The target was a dynein light chain from a ciliate of the class Oligohymenophorea. The binder, a nanobody, was modelled against a largely helical site near the target's N-terminus, where charged and nonpolar side chains lay close together. All structures and binding effects described here were predicted by computation, and none was measured.

Target sequence: MENKDDRNKISVKGLDMTTDMEADAYEIALKALDRFSIEKDMAQYIKNEFDRLHEKYWHCIVGKQFGSSVTHDSKHYIYFYIGEMSFLLYRFG

Starting nanobody: QVQLQESGGGLVQAGGSLRLSCAASGNPSLFLLLGWYRQAPGKEREFVAAILINGRANYADSVKGRFTISRDNAKNTVYLQMNSLKPEDTAVYYCASRNRAYWGQGTQVTVSS

Backbone model:
Amino acid sequence: MENKDDRNKISVKGLDMTTDMEADAYEIALKALDRFSIEKDMAQYIKNEFDRLHEKYWHCIVGKQFGSSVTHDSKHYIYFYIGEMSFLLYRFG
Amino acid sequence: QVQLQESGGGLVQAGGSLRLSCAASGNPSLFLLLGWYRQAPGKEREFVAAILINGRANYADSVKGRFTISRDNAKNTVYLQMNSLKPEDTAVYYCASRNRAYWGQGTQVTVSS
Repeated sequence: MENKDDRNKISVKGLDMTTDMEADAYEIALKALDRFSIEKDMAQYIKNEFDRLHEKYWHCIVGKQFGSSVTHDSKHYIYFYIGEMSFLLYRFG
Repeated sequence: QVQLQESGGGLVQAGGSLRLSCAASGNPSLFLLLGWYRQAPGKEREFVAAILINGRANYADSVKGRFTISRDNAKNTVYLQMNSLKPEDTAVYYCASRNRAYWGQGTQVTVSS
């Protein structure tokens, strides 16, 4: 199975994040998609992993269609798609 | 497990150009960030450039403006276009995954005066 896990489907719509942290976001979101079928469980997994790997407190929203407006710490925000699933991930607090 | 294989090294005169390739195989989720490192004789391995799967790239100061990293996600291949080469660029160039520290075998680049 070659291009089935096609990373070409990642599309970034908003970004204020370092390259290393951005790579973590994609890796952890892909793991969430592999492990869970419910968006809430995906969001909880991603938020918990980012709290563990990077300083607290992170927030994550996962869904196919939503609007959002958030305040975030500098260099701690990303909004991206993997396929049709949207991921909002940011730190604030 | 990721397997990385470099190619495209060789001997070139100063001011010349080379294009390195890194073919990646194995678990494709590990290719989210790929990079080039180099090691000159008697020196520590140093960062050259890295590229995310979405094409966003960063470079060491010593190569900015002369080297360009790119990728072809359909082929799982990352390229390093090296222009305006200097004798100081002489090194073994390695492709690597920063997340897992997987490394290729390296390809020799030699820049003669």

Residues are numbered sequentially along each chain, not by an antibody scheme. At the start, the binder's CDR1 loop reached target Arg7, Ala23, Tyr26, Glu27 and Leu30. CDR2 lay over the target stretch from Leu15 to Tyr26, and CDR3 made polar contacts with target Asp20 and Glu27. Each step was built on and compared with the working design, the best obtained up to that point.

## Step 1: Arg98→Glu

Bearing the Arg98→Glu substitution, the binder was predicted to bind less strongly. In CDR3, Arg98 had formed a salt bridge with target Asp20, whereas the variant could not be placed reliably. Reversing the charge probably turned attraction into repulsion, and arginine was kept.

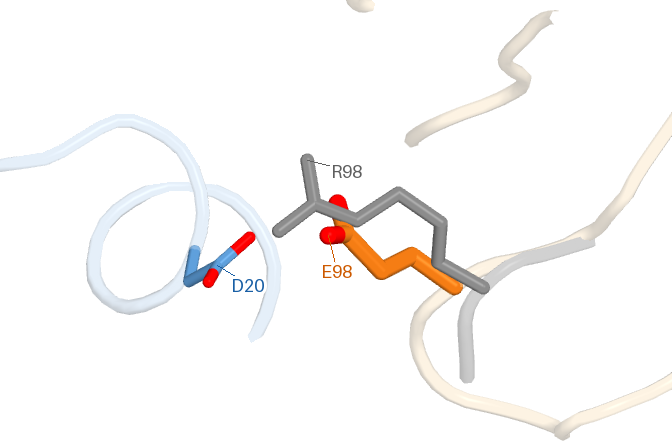
Arg98→Glu beside target Asp20, with the old side chain gray, the new one orange and target residues blue, as in all the close-ups. Each close-up shows one of several predicted models, with close polar atoms joined by dashes; some don't hold up in repeat predictions, and the text doesn't count them.

## Step 2: Ser29→Phe + Arg100→Leu

With Ser29→Phe + Arg100→Leu, predicted target engagement improved. Ser29 in CDR1 had made no lasting contact, but Phe29 lay against target Glu27, Leu30 and Lys31. Position 100 in CDR3 had no stable partner before or after. Binder Leu33 also gained contact with target Asp20, and binder Arg98 with target Ala23.

An aromatic ring can cover both a leucine and the hydrocarbon stems of charged residues, making Phe29 a plausible contributor, although neither mutation was tested alone. Both entered the working design.

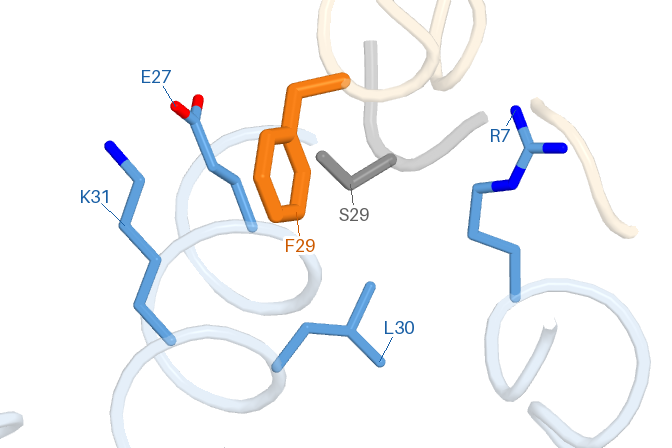
Ser29→Phe with target Arg7, Glu27, Leu30 and Lys31.

## Step 3: Leu32→Trp

The predicted outcome of Leu32→Trp was a large loss of binding. Leu32 in CDR1 had nestled against target Arg7, Tyr26 and Glu27, and no dependable binding arrangement emerged with tryptophan. The space may have suited a compact aliphatic group better than a rigid double ring. Leucine stayed.

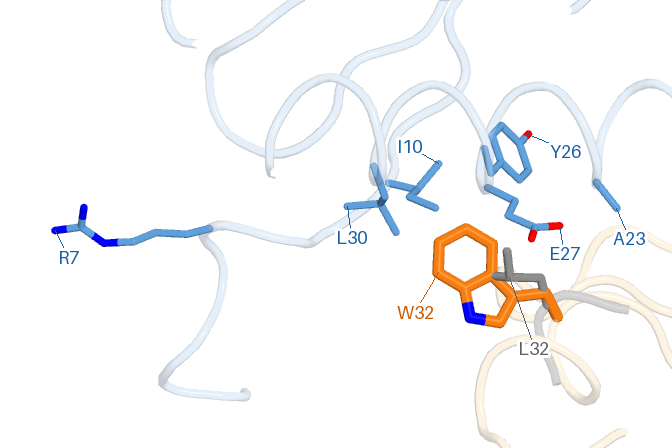
Leu32→Trp among target Arg7, Ile10, Ala23, Tyr26, Glu27 and Leu30.

## Step 4: Phe29→Leu + Asn58→Arg

Carrying Phe29→Leu + Asn58→Arg, the binder was expected to hold the target less tightly. Phe29 had covered target Glu27, Leu30 and Lys31, while Asn58 in CDR2 had hydrogen-bonded to target Thr19. The variant's position was uncertain. Shrinking the nonpolar side chain or lengthening the polar one could have been responsible, and both mutations were dropped.

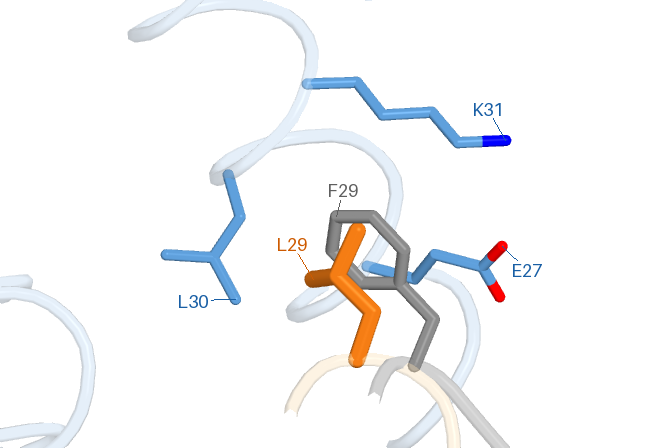
Phe29→Leu with target Glu27, Leu30 and Lys31.

## Step 5: Ile53→Tyr

Ile53→Tyr reduced modelled engagement relative to the working design. Ile53 in CDR2 had rested against target Arg7. Tyrosine can stack with arginine, but this variant yielded no convincing complex, suggesting that isoleucine's compact, branched shape fitted better here. Isoleucine was retained.

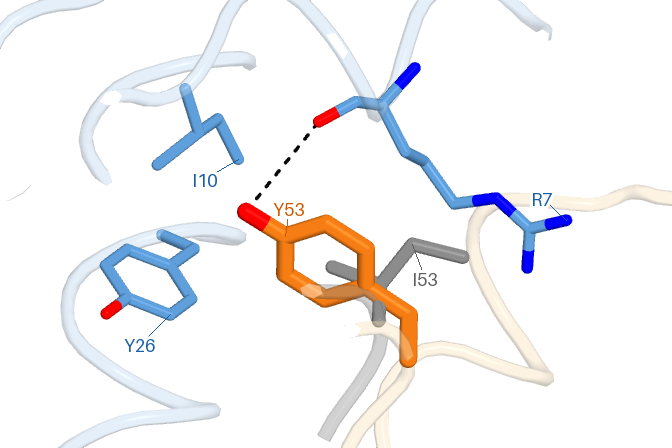
Ile53→Tyr near target Arg7, Ile10 and Tyr26.

## Step 6: Pro28→Trp + Arg56→Trp

The computed result of Pro28→Trp + Arg56→Trp was a steep loss of binding. The backbone of the binder's CDR1 lay near target Arg7, with a backbone hydrogen bond linking Pro28 to that residue. Arg56 in CDR2 had touched target Leu15 and paired with target Glu22.

The variant had no trustworthy placement. Losing proline's backbone restraint, losing the salt bridge or adding bulk could each have mattered. Neither mutation was kept.

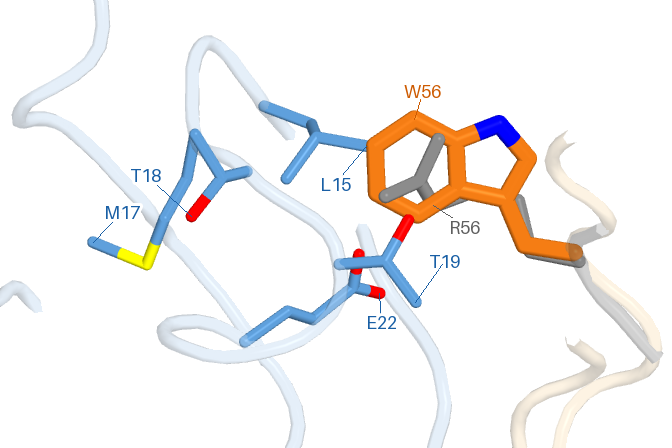
Arg56→Trp with target Leu15, Met17, Thr18, Thr19 and Glu22, the variant superimposed on the earlier design's pose.

## Step 7: Arg98→Lys

With the Arg98→Lys substitution, the binder was predicted to bind more strongly. In the working design, Arg98 had come to lie against target Ala23 and Asp24, hydrogen-bonding to the Ala23 backbone and forming salt bridges with Asp24 and Glu27. Lys98 kept those bridges, lost the hydrogen bond and rested against target Asp20 and Asp24.

Its smaller charged tip may have fitted more easily among the carboxylates, though the contacts alone did not explain the gain. Lysine was carried forward.

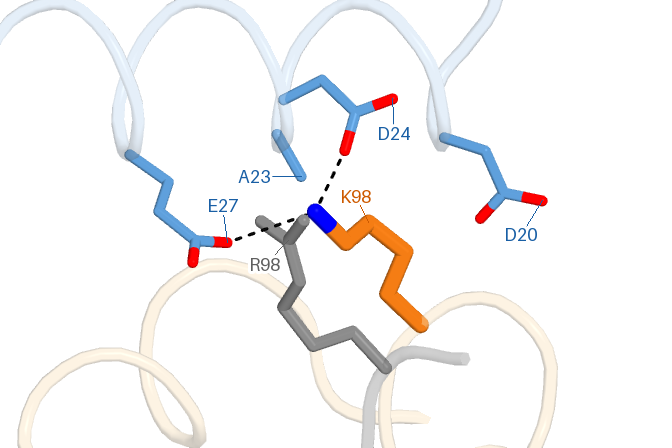
Arg98→Lys with target Asp20, Ala23, Asp24 and Glu27.

## Step 8: Leu33→Val

Predicted engagement fell with Leu33→Val. Leu33 in CDR1 had touched target Thr19, Asp20 and Ala23, but the shorter valine no longer reached Asp20. Binder Leu52 gained contact with target Tyr26, while binder Arg56 lost target Leu15. Leucine's extra reach seemed useful over this part of the helix, and it remained in place.

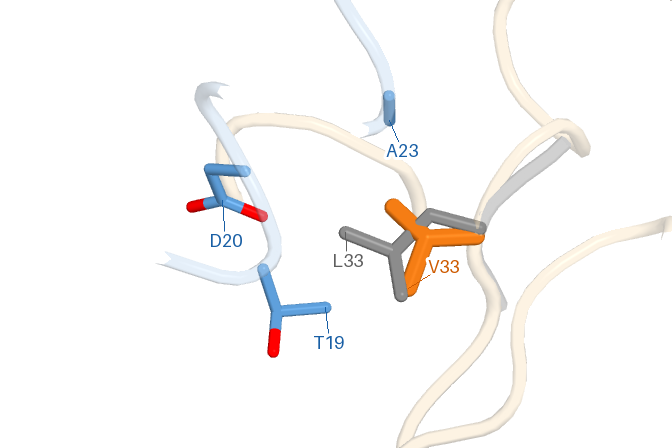
Leu33→Val with target Thr19, Asp20 and Ala23.

## Step 9: Lys98→Met

The expected outcome of Lys98→Met was a loss of binding. Methionine lay along target Ala23, Asp24 and Glu27, but could not reproduce lysine's salt bridges to the latter two. Binder Ile53 also lost contact with target Arg7. Because methionine resembles lysine in shape but is neutral, the comparison pointed to the value of positive charge. Lysine stayed.

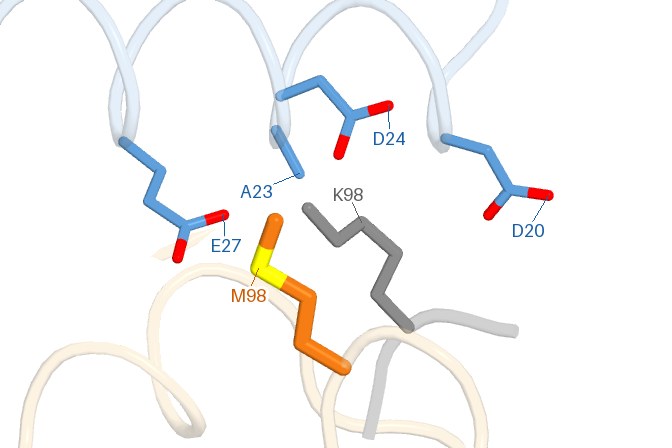
Lys98→Met with target Asp20, Ala23, Asp24 and Glu27.

## Step 10: Lys98→Asp

Bearing Lys98→Asp, the binder was predicted to bind far less strongly. Lysine had paired with target Asp24 and Glu27 while touching Asp20, and the aspartate variant could not be positioned with confidence. As with glutamate earlier, repulsion from this acidic patch was the likely cause. The mutation was discarded.

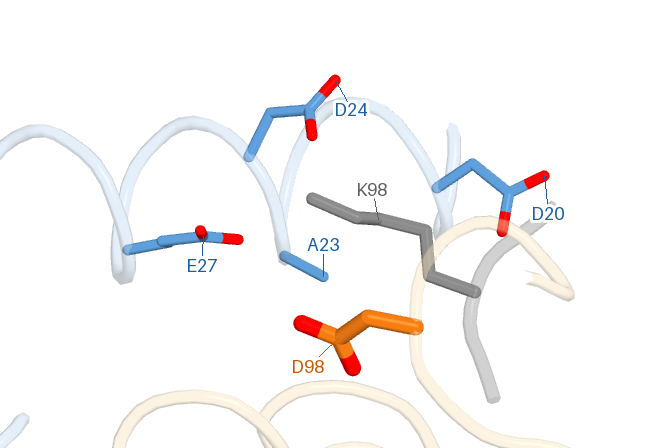
Lys98→Asp with target Asp20, Ala23, Asp24 and Glu27, the variant overlaid on the earlier design's pose.

## Step 11: Phe29→Ser + Lys98→Phe

Phe29→Ser + Lys98→Phe sharply reduced computed engagement, and no reliable complex was obtained. The pair removed both the ring covering target Glu27, Leu30 and Lys31 and the charge pairing with target Asp24 and Glu27. Their separate costs could not be distinguished, and the working design kept Phe29 and Lys98.

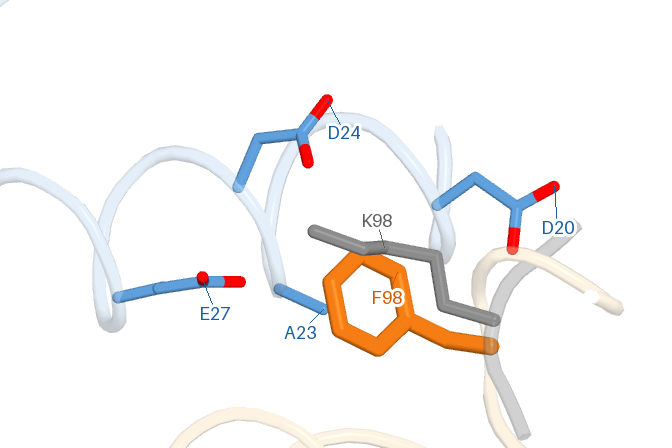
Lys98→Phe with target Asp20, Ala23, Asp24 and Glu27, the variant placed on the earlier design's pose.

## Step 12: Leu52→Met + Leu100→Arg

The predicted outcome of Leu52→Met + Leu100→Arg was a gain in binding. Leu52 in CDR2 had contacted target Thr19, Glu22 and Ala23, and methionine exchanged Thr19 for Tyr26. Leu100 had lacked a steady partner, but the restored arginine formed a salt bridge with target Asp20, which binder Leu33 no longer touched.

A flexible sulfur-containing chain suits an aromatic neighbour, and another positive charge suits the acidic patch, so either could have helped. Both were adopted.

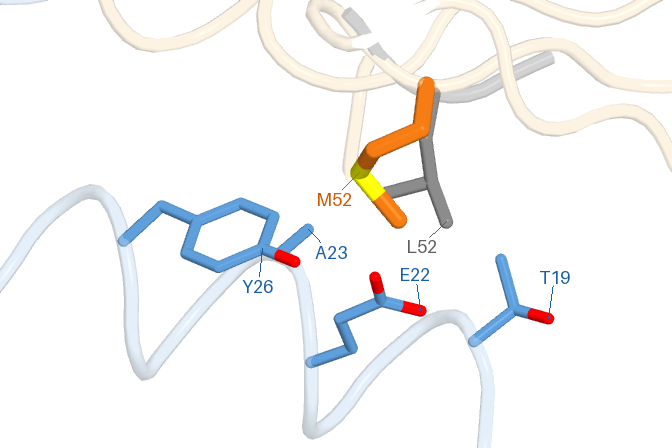
Leu52→Met with target Thr19, Glu22, Ala23 and Tyr26.

## Step 13: Ile53→Met

Carrying Ile53→Met, the binder was expected to bind more weakly. Both side chains touched target Arg7, so the contacts did not account for the difference. Together with the tyrosine result, it hinted at a preference for isoleucine's branched shape. The working design was unchanged.

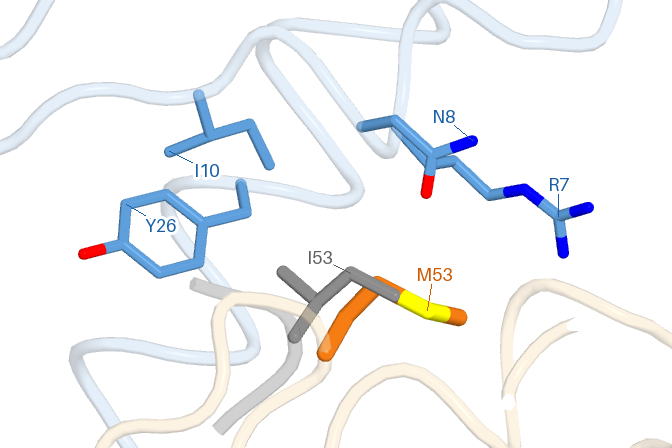
Ile53→Met near target Arg7, Asn8, Ile10 and Tyr26.

## Step 14: Phe31→Leu

Modelled engagement rose with Phe31→Leu. Neither residue at this CDR1 position made persistent contact with the target, leaving no direct explanation. The smaller side chain might have influenced how the loop presented binder Phe29 and Leu32. Leu31 joined the working design.

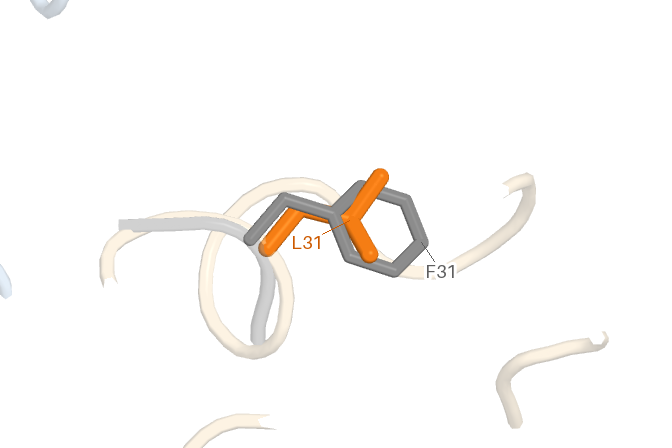
Phe31→Leu, with no target residue close enough to be drawn.

## Step 15: Leu32→Arg

The computed result of Leu32→Arg was a large loss of binding. Leucine had fitted among target Arg7, Tyr26, Glu27 and Leu30, whereas arginine gave no credible placement. Despite the nearby glutamate, a long charged chain probably suited this partly nonpolar spot poorly, especially beside the target's own arginine. Leucine was kept.

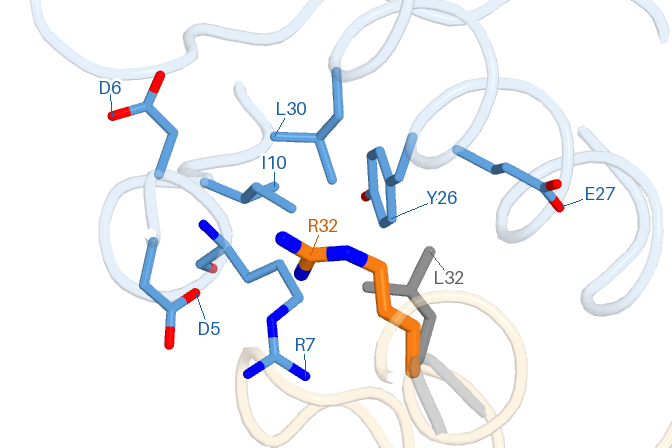
Leu32→Arg with target Asp5, Asp6, Arg7, Ile10, Tyr26, Glu27 and Leu30, the variant overlaid on the earlier design's pose.

## Step 16: Asn54→Tyr

With the Asn54→Tyr substitution, the binder was predicted to bind much less strongly. Asn54 in CDR2 had only grazed target Ile10, Val12, Glu22 and Tyr26. Tyrosine pressed against Ile10, Val12 and Tyr26 and hydrogen-bonded to Glu22 and Tyr26.

However, binder Pro28, Leu32 and Ile53 all lost contact with target Arg7. The larger ring apparently made its local contacts at the expense of the wider fit, and it was not retained.

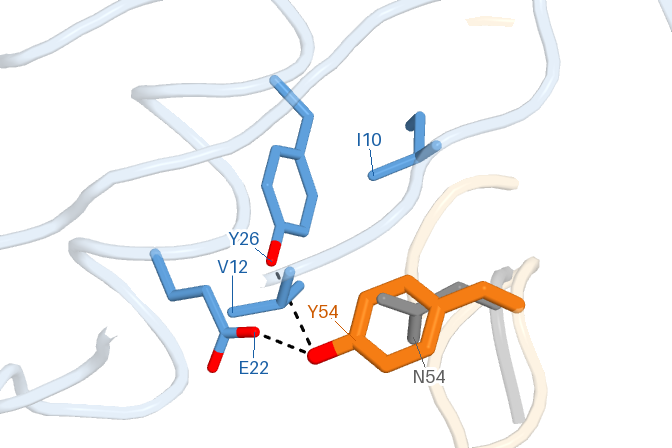
Asn54→Tyr with target Ile10, Val12, Glu22 and Tyr26.

## Step 17: Met52→Asn

Predicted engagement dropped steeply with Met52→Asn. Methionine had covered target Glu22, Ala23 and Tyr26, while asparagine touched Thr19 and hydrogen-bonded to Glu22. Binder Leu33 traded target Thr19 and Ala23 for Asp20, and binder Arg100 lost its salt bridge to Asp20.

New contacts from binder Ile53 to target Tyr26 and from binder Asn54 to target Glu22 evidently did not compensate. A nonpolar chain, whether leucine or methionine, seemed better suited to this position. Methionine stayed.

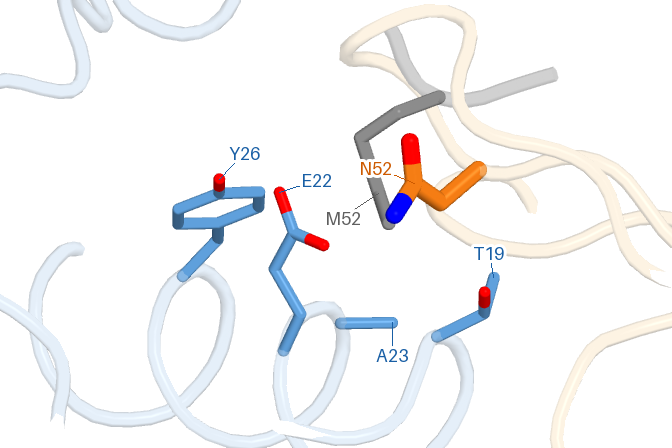
Met52→Asn with target Thr19, Glu22, Ala23 and Tyr26.

## Step 18: Phe29→Tyr + Leu32→Tyr

The expected outcome of Phe29→Tyr + Leu32→Tyr was a large loss of binding. Phe29 and Leu32 had jointly covered target Glu27 and Leu30, with Phe29 also reaching target Lys31 and Leu32 reaching target Arg7 and Tyr26. The variant could not be reliably placed. Crowding at position 32 would agree with the tryptophan result, but the added hydroxyl at position 29 might also have mattered. Both were dropped.

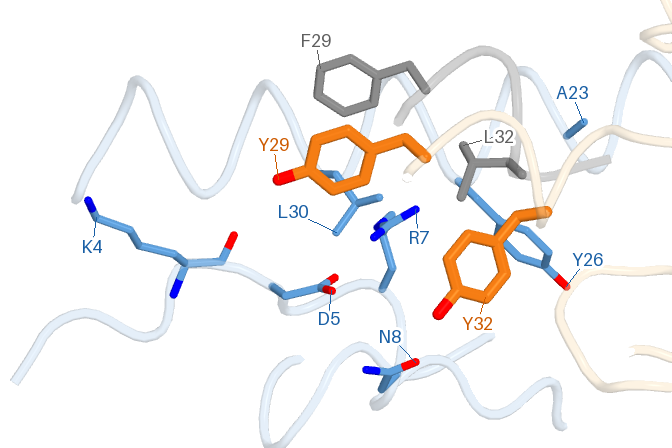
Leu32→Tyr and Phe29→Tyr with target Lys4, Asp5, Arg7, Asn8, Ala23, Tyr26 and Leu30, the variant superimposed on the earlier design's pose.

## The resulting design

The best design was the one reached in step 14, carrying Ser29→Phe + Phe31→Leu + Leu52→Met + Arg98→Lys, with position 100 back to arginine. It was predicted to bind far better than the starting nanobody, and its interface was modelled with confidence.

Final nanobody: QVQLQESGGGLVQAGGSLRLSCAASGNPFLLLLLGWYRQAPGKEREFVAAIMINGRANYADSVKGRFTISRDNAKNTVYLQMNSLKPEDTAVYYCASKNRAYWGQGTQVTVSS

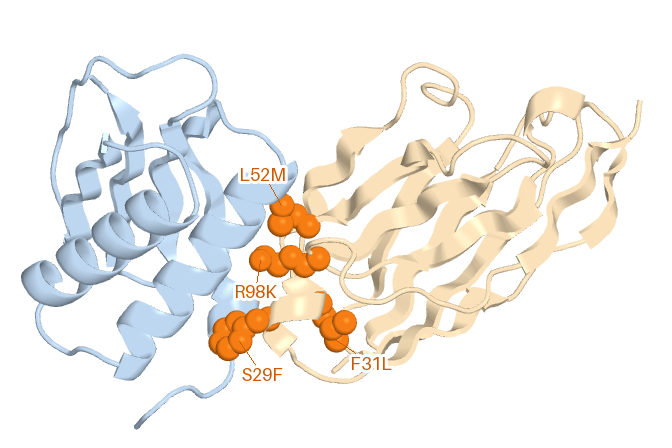
The whole final complex, with the target pale blue, the binder pale orange and side chains that differ from the start as orange spheres.

## What the target wanted from a binder

The predictions favored nonpolar coverage of the target helix bordered by positive charge. On the binder, that meant an aromatic Phe29 over target Leu30 and its neighbours, a compact Leu32 between target Arg7 and Tyr26, and Leu33 and Met52 around target Ala23. Binder Pro28 and a branched Ile53 rested against target Arg7, Asn58 hydrogen-bonded to target Thr19, and Leu31 was preferred without direct contact.

The clearest charge preference was at binder position 98, ideally lysine, facing target Asp24 and Glu27. Binder Arg56 and Arg100 complemented target Glu22 and Asp20, although neither was tested alone.

The predictions disfavored acidic or neutral replacements at binder position 98, bulk or charge at 32, a shorter chain at 33, a small polar residue at 52, and tyrosine at 53 or 54. They gave little reason to pursue new local contacts that disturbed the existing fit around target Arg7 and Ala23.